# Reading a nanobody interface, one mutation at a time

Our target is an Ig-like domain-containing protein, or possibly one domain of it: MNKIRFILGEDKHVKLLVRSPNDEPFTILTASYELARYTDIVVQGECDINEHYLDCKIAPKEKGTHILEVTYTVADSIRKARIEVEVV

Our starting binder is a nanobody: EVQLVESGGGVVQPGGSLRLSCAASGFTIGDYNLYWYRQAAGIERELIARIQKSGSIYYVDSVKGRFTISRDNSENTMYLQMNSLRAEDTGLYYCAKYRISPLGGVHAIWGQGTLVTVSS

Predicted structure:
Amino acid sequence: MNKIRFILGEDKHVKLLVRSPNDEPFTILTASYELARYTDIVVQGECDINEHYLDCKIAPKEKGTHILEVTYTVADSIRKARIEVEVV
Amino acid sequence: EVQLVESGGGVVQPGGSLRLSCAASGFTIGDYNLYWYRQAAGIERELIARIQKSGSIYYVDSVKGRFTISRDNSENTMYLQMNSLRAEDTGLYYCAKYRISPLGGVHAIWGQGTLVTVSS
């Protein structure tokens, strides 16, 4: 799982590149994120979609380890990616 | 209550133009990604254009250079300008917004659709 670091009070872009198996062409229809600490969802929103990059602008509200879960759709498939976000 | 209402559809000759409107209520359109879909008879809805909160715009290849998506935040309305219309553009046109729910995933909110018919 990828890890990234924030300082509390920052409001930054987290960018994800979505790849297809075997480099087949695809279009991302929707993308959203949830930033959670333990079992609690702290923030959520929509990501900007720039071709195959998903751009999630997040501003964590507390220190500690969070999981950023990105949910996106490609055709009729729902897919997820997770990033550990450490907020100091 | 969140609502989307499409208007502006009609019958037009090939090569003609139409401007569709998507009037929103219950939310501020500038805060969300907004979508135009179309559905021809017997076919699943297809995404044709998207305008993102950031202002970034996507078009499917078949409408690039012919269709223009835009929004007017003061009127809380999204538009689709359709030029150089072709017979294959015939269908129901829907605007959409997605609601993000941690329990139910991602759900589309649709308008009722506006019919565009391109025929000679």

We number sequentially along each chain, without an antibody scheme. The site lies mostly on the target's strands. One stretch runs from T27 to E34, and another, from E46 to N50, includes the acidic E46 and D48. The binder meets this surface with all three of its binding loops, CDR1, CDR2 and CDR3, and with framework residue L47.

Nothing here is measured in a lab: every structure and every outcome is a computer prediction. Each mutant is made from the running best and compared with it, so try calling each one as we go.

## R50V

We begin in CDR2, where binder R50 hydrogen-bonds to the backbone of target I28 and lies against target I49. For R50V, the prediction is a large regression from the running best. The mutant has no reliable placement on the target, so we cannot read its contacts. Valine is short and its side chain cannot hydrogen-bond, which probably costs both reach and a polar anchor.

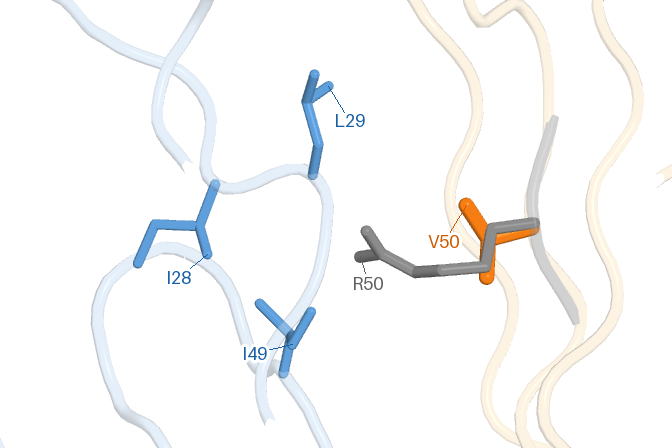
R50V laid onto the earlier design's pose, with the old side chain gray, the new one orange, and target I28, L29 and I49 blue. These views use one predicted model apiece and draw its polar contacts as dashes; the discussion ignores those that don't recur across predictions.

## I100Y

In CDR3, binder I100 rests against target S32, G45 and E46. In simulations of the complex, the I100Y mutant is predicted to bind more favorably than the running best. Tyrosine stays against S32 and E46 and adds a hydrogen bond to E46. A ring with a hydroxyl seems to suit this polar patch better than plain hydrocarbon. We carry I100Y forward.

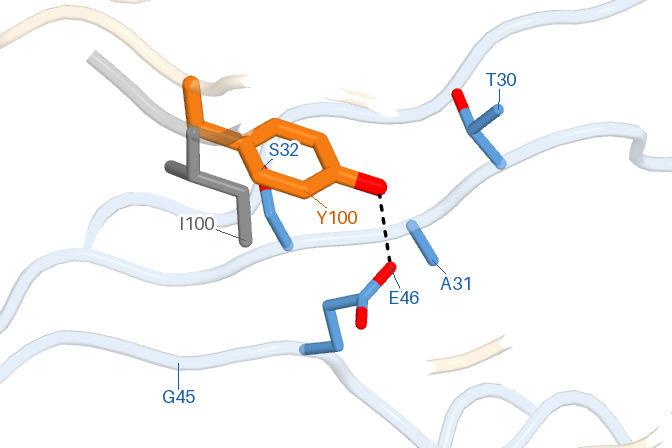
I100Y with target T30, A31, S32, G45 and E46.

## Q52K

Binder Q52, in CDR2, contacts target D48 and I49 and hydrogen-bonds to the I49 backbone. In the Q52K mutant, the binder's predicted hold on the target is far weaker. No dependable arrangement of the complex emerges. Lysine near an aspartate sounds attractive, but this spot may depend on the shape and bonding geometry of a neutral amide.

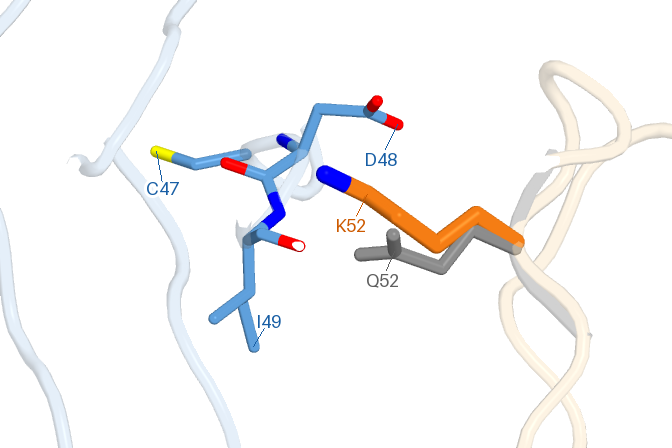
Q52K laid onto the earlier design's pose, with target C47, D48 and I49.

## Y100P

Now proline replaces binder Y100, which touches target S32 and hydrogen-bonds to target E46. The computed result is a regression from the running best. Proline contacts target Q44 instead, and binder Y35 loses its bond to the backbone of target L29. Removing the aromatic ring while constraining the loop may shift how the binder sits.

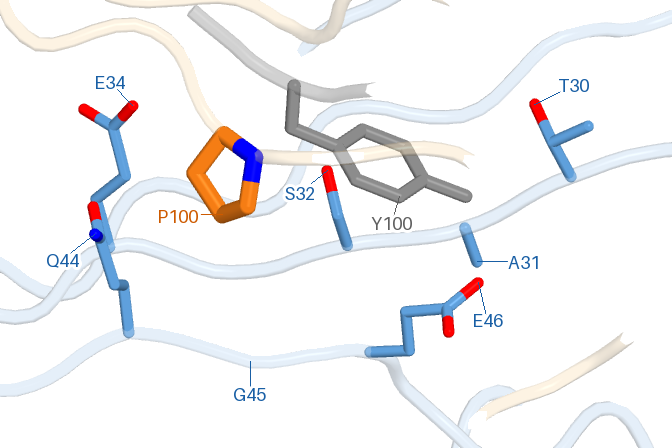
Y100P with target residues including S32, Q44 and E46.

## Q52N

Here we shorten binder Q52 by one carbon, at its station against target D48 and I49. In the modelled complex, Q52N is expected to bind more favorably than the running best. Asparagine keeps those contacts, including the I49 backbone bond, and adds a hydrogen bond to target N50.

The neighbors adjust too. Binder N33, R50 and K53 gain bonds to the target backbone at C47, I49 and E46, respectively. Binder R50 gives up its bonds to target I28 and L29, and binder L47 leaves L29. The shorter amide plausibly lets CDR2 settle closer along the strand. We carry Q52N forward alongside I100Y.

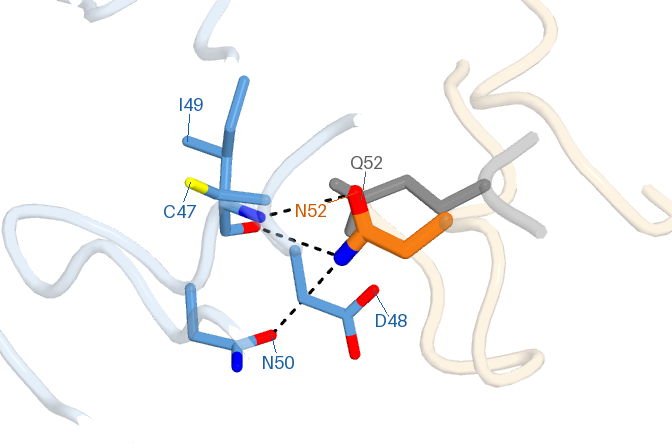
Q52N with target C47, D48, I49 and N50.

## S54K

Binder S54, also in CDR2, hydrogen-bonds to target D48 through both backbone and side chain. With S54K, the predicted hold is far weaker. Lysine touches D48 and forms a salt bridge with target D55, but both hydrogen bonds go, as does the one from binder N52 to target N50. Apparently the new charge pair cannot repay that loss.

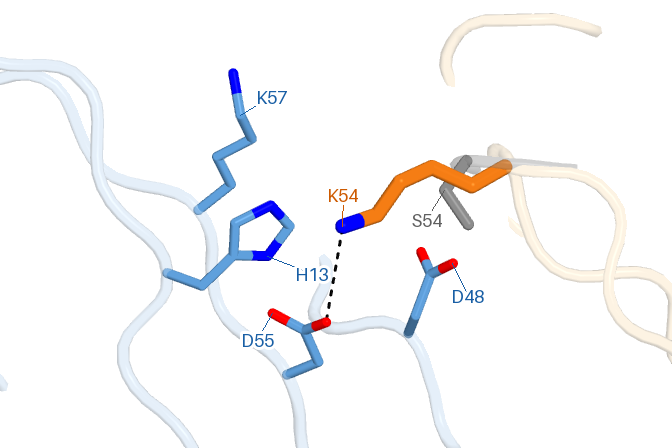
S54K with target H13, D48, D55 and K57.

## S54P

Take the same serine, bonded to target D48, and make it proline. The prediction is a large regression from the running best. Proline only leans on D48, and despite some contacts gained elsewhere, binder R50 and K53 lose their bonds to target I49 and E46. The likely cause is that proline has neither a backbone NH nor a hydroxyl to offer the carboxylate.

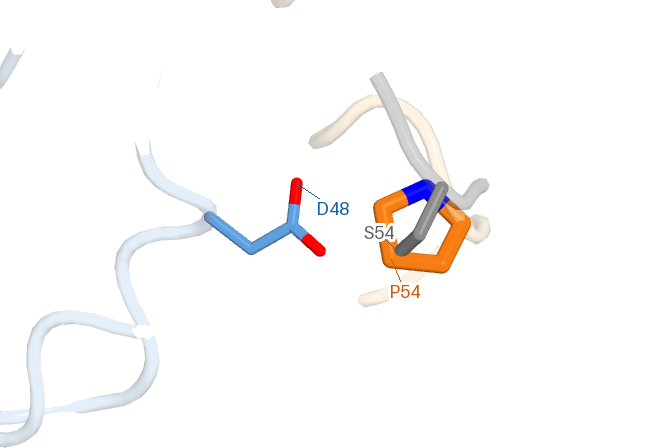
S54P with target D48.

## Y98Q

Over in CDR3, binder Y98 sits against target T30. In simulations, the Y98Q mutant is predicted to bind less favorably than the running best. Glutamine touches target T30 and E46, but binder Y35 switches its hydrogen bond from the target's L29 backbone to E46, and binder Y100 comes off T30. The ring at 98 may help position its neighbors.

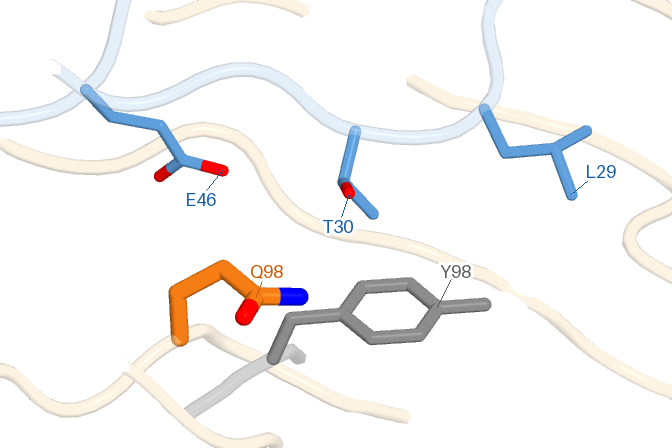
Y98Q with target L29, T30 and E46.

## N33P

In CDR1, binder N33 lies against target E46, bonds to it through its own backbone, and also bonds to the backbone of target C47. In the N33P mutant, the computed hold is far weaker. We get no trustworthy pose to inspect. Proline removes both the backbone NH and the side-chain amide, so it probably forfeits both bonds.

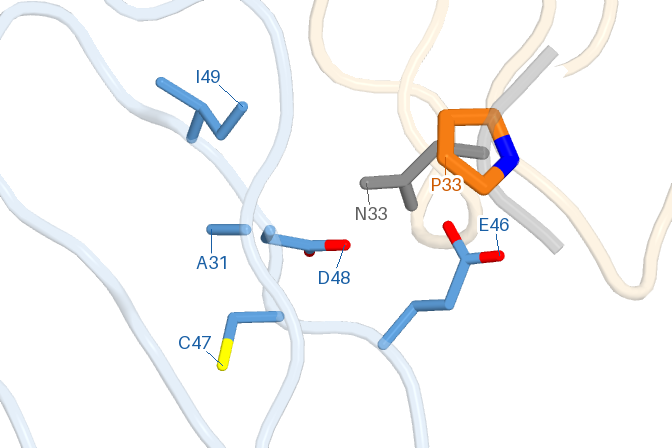
N33P with target A31, E46, C47, D48 and I49.

## D31S

Binder D31, in CDR1, only grazes target E46. For D31S, the prediction is essentially no change from the running best. Serine is just as marginal a contact. Removing an acid near another acid might have helped, but this position seems too peripheral to matter much. We keep D31.

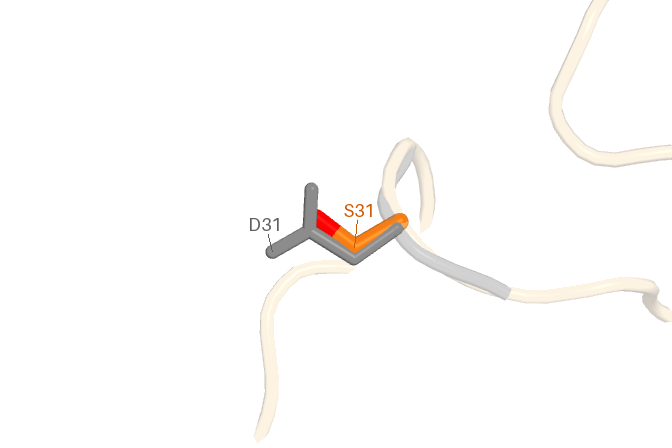
D31S, with no target residue close enough to be drawn.

## S54N

Back at binder S54, with its hydrogen bonds to target D48, we put in asparagine. In the modelled complex, S54N is expected to bind about as favorably as the running best. Asparagine preserves both bonds, which probably explains the tolerance. Among other shifts, binder K53 gains a salt bridge to D48 while binder N52 loses its bond to target N50. Serine stays.

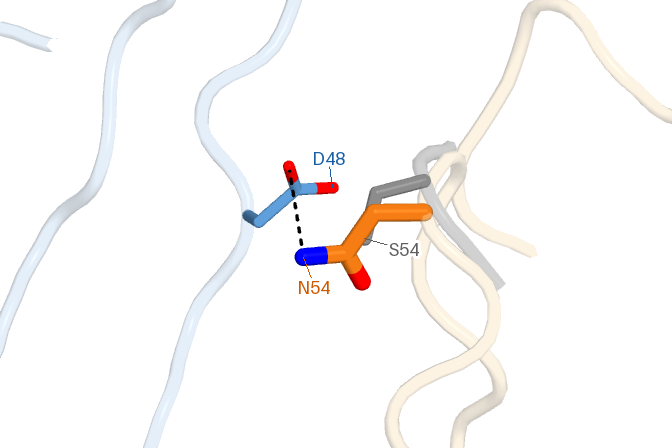
S54N with target D48.

## Y35F

Binder Y35, in CDR1, hydrogen-bonds to the backbone of target L29, and phenylalanine is the same side chain without the hydroxyl. In the Y35F mutant, the predicted hold is far weaker. The bond is gone, and the ring merely brushes target L29 and T30. That suggests the hydroxyl does most of this residue's work at the interface.

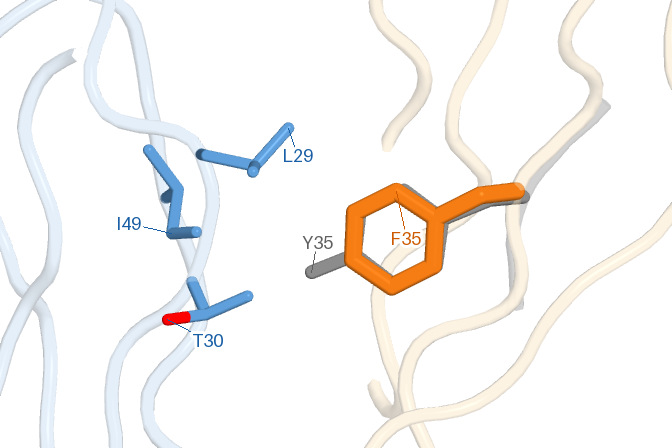
Y35F with target L29, T30 and I49.

## R50M

In the running best, binder R50 lies along target I49 and bonds to its backbone. For R50M, the computed result is a large regression. Methionine still touches I49 but makes no hydrogen bond, and binder N52 loses its bond to target N50. Taken with valine, this suggests that nonpolar contact cannot replace arginine's polar tip.

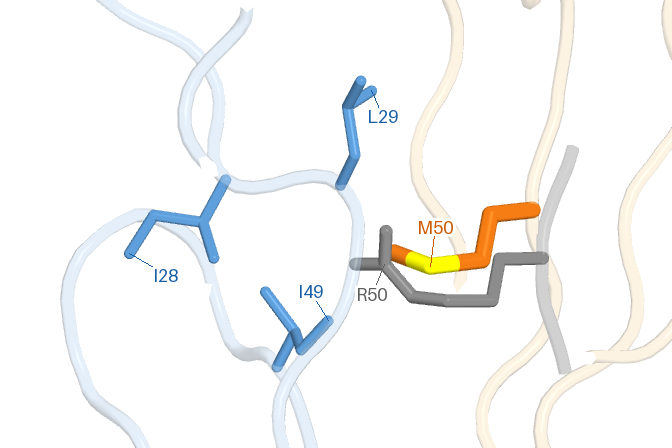
R50M with target I28, L29 and I49.

## S56E

Binder S56, in CDR2, hydrogen-bonds to target N50. In simulations, the S56E mutant is predicted to bind less favorably than the running best. Glutamate loses the bond and hardly meets N50. It may be too long for this spacing, and its charge may be unwelcome near target D48.

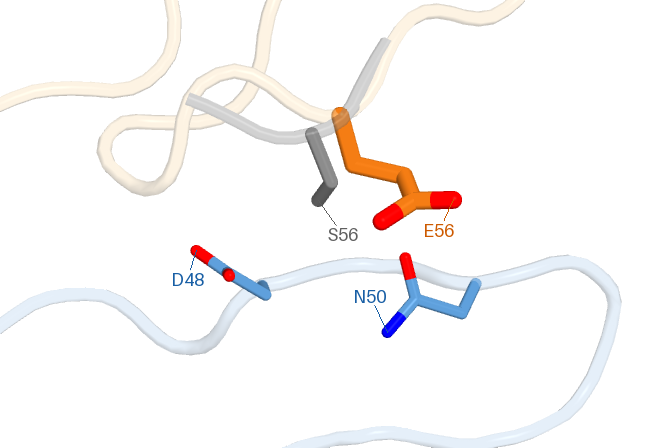
S56E with target D48 and N50.

## S54H

Now histidine replaces binder S54, the hydrogen-bonding partner of target D48. In this mutant, the predicted hold is about unchanged. Histidine keeps both bonds and rests against target D48 and K57, while binder K53 loses its bond to target E46. So there seems to be room for a larger residue, provided it still bonds to D48. We stay with serine.

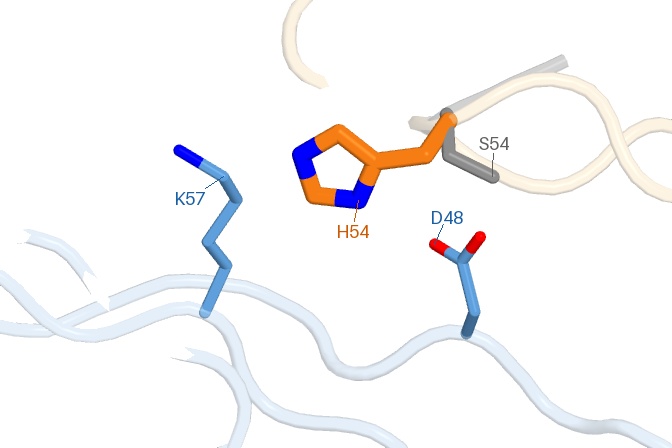
S54H with target D48 and K57.

## Y98I

What about isoleucine in place of binder Y98, against target T30? The prediction is a large regression from the running best. Isoleucine itself still touches T30, but binder Y100 and V106 both lose contact with it. A smaller, branched side chain apparently cannot support the surrounding CDR3 as the ring does.

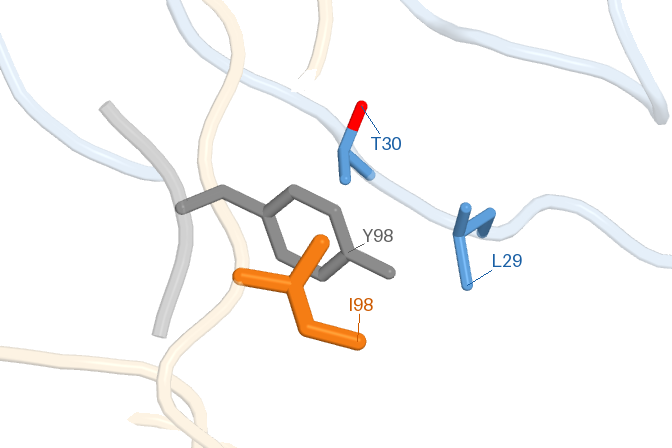
Y98I with target L29 and T30.

## Y98T

Threonine now takes the place of that same tyrosine beside target T30. In the modelled complex, Y98T is expected to bind far less favorably than the running best. Threonine keeps the contact and even hydrogen-bonds to target E46, yet binder S54 loses its backbone bond to target D48. As with glutamine and isoleucine, binder Y100 leaves T30, again suggesting a supporting role for the ring.

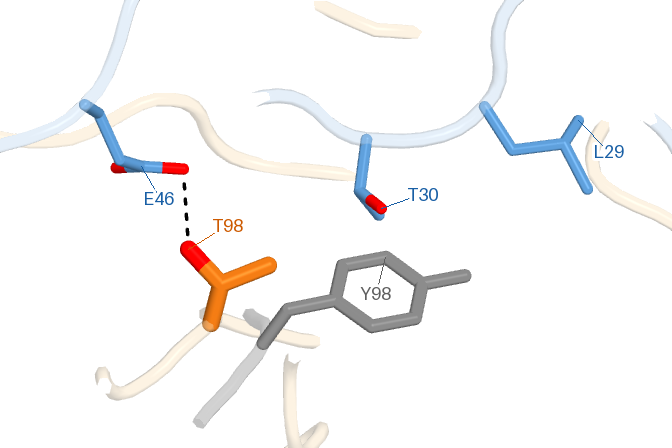
Y98T with target L29, T30 and E46.

## N52D

Binder N52 touches target D48 and I49 and bonds to the target's I49 backbone and N50. With the similarly shaped aspartate, the predicted hold is far weaker. The backbone bond survives, but the N50 bond goes, and a negative charge now sits close to D48. Repulsion is a likely contributor. Since lysine also fares badly, this position seems to prefer a neutral side chain.

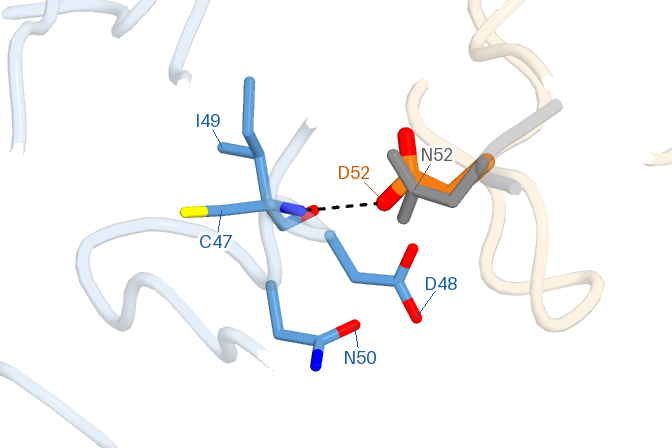
N52D with target C47, D48, I49 and N50.

## L103G

Binder L103, in CDR3, makes no consistent contact with the target. For L103G, the computed result is an improvement on the running best. The glycine backbone hydrogen-bonds to target E34 and K80. Binder Y35 and L47 settle against target L29, and binder R50 regains its bond to target I28, though binder V106 leaves target T73. Glycine's small size and flexibility may let the loop bring its backbone to the surface. We carry L103G forward.

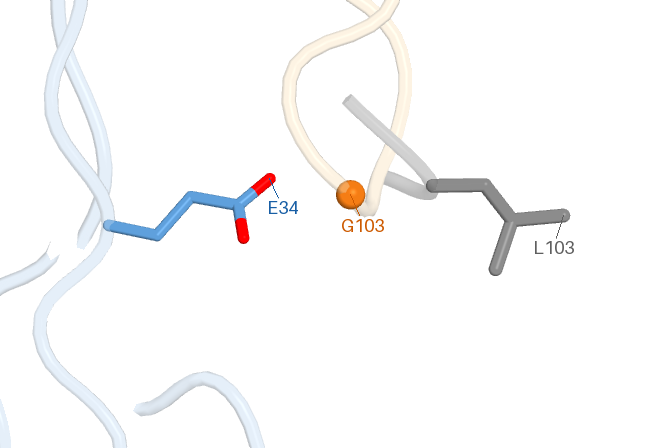
L103G with target E34, the old binder laid onto the new pose.

## I100Y, Q52N and L103G together

The best design of the series carries these three mutations: EVQLVESGGGVVQPGGSLRLSCAASGFTIGDYNLYWYRQAAGIERELIARINKSGSIYYVDSVKGRFTISRDNSENTMYLQMNSLRAEDTGLYYCAKYRYSPGGGVHAIWGQGTLVTVSS

It is predicted to bind far more favorably than the start, and its interface is modelled with confidence.

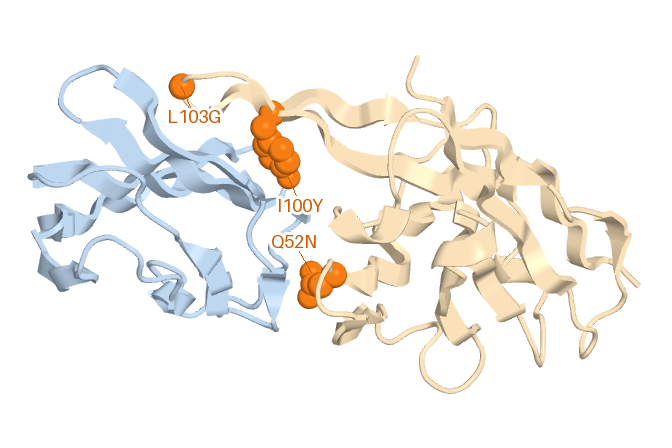
The whole final complex, with the target pale blue, the binder pale orange, and the side chains that differ from the start as orange spheres.

So what does this target want? The predictions favor well-placed hydrogen bonds, many of them to its exposed backbone. In CDR1, that means an asparagine at 33, with its backbone NH available, for target E46 and C47, and a tyrosine hydroxyl at 35 for target L29. In CDR2, they favor arginine at 50 for target I28 and I49, and a short, neutral amide at 52 for target I49 and N50. Binder position 54 should bond to target D48, with serine, asparagine and histidine serving about equally, while serine at 56 suits target N50.

In CDR3, the predictions favor tyrosine at 98 against target T30, another tyrosine at 100 bonding to target E46, and glycine at 103, where the backbone itself meets target E34 and K80.

They disfavor proline at binder positions 33, 54 and 100, nonpolar replacements at 35 and 50, and smaller side chains at 98. They also disfavor acids at 52 and 56, and lysine at 52 and 54. Even on this acidic patch, avoid trading a well-placed hydrogen bond for a positive charge.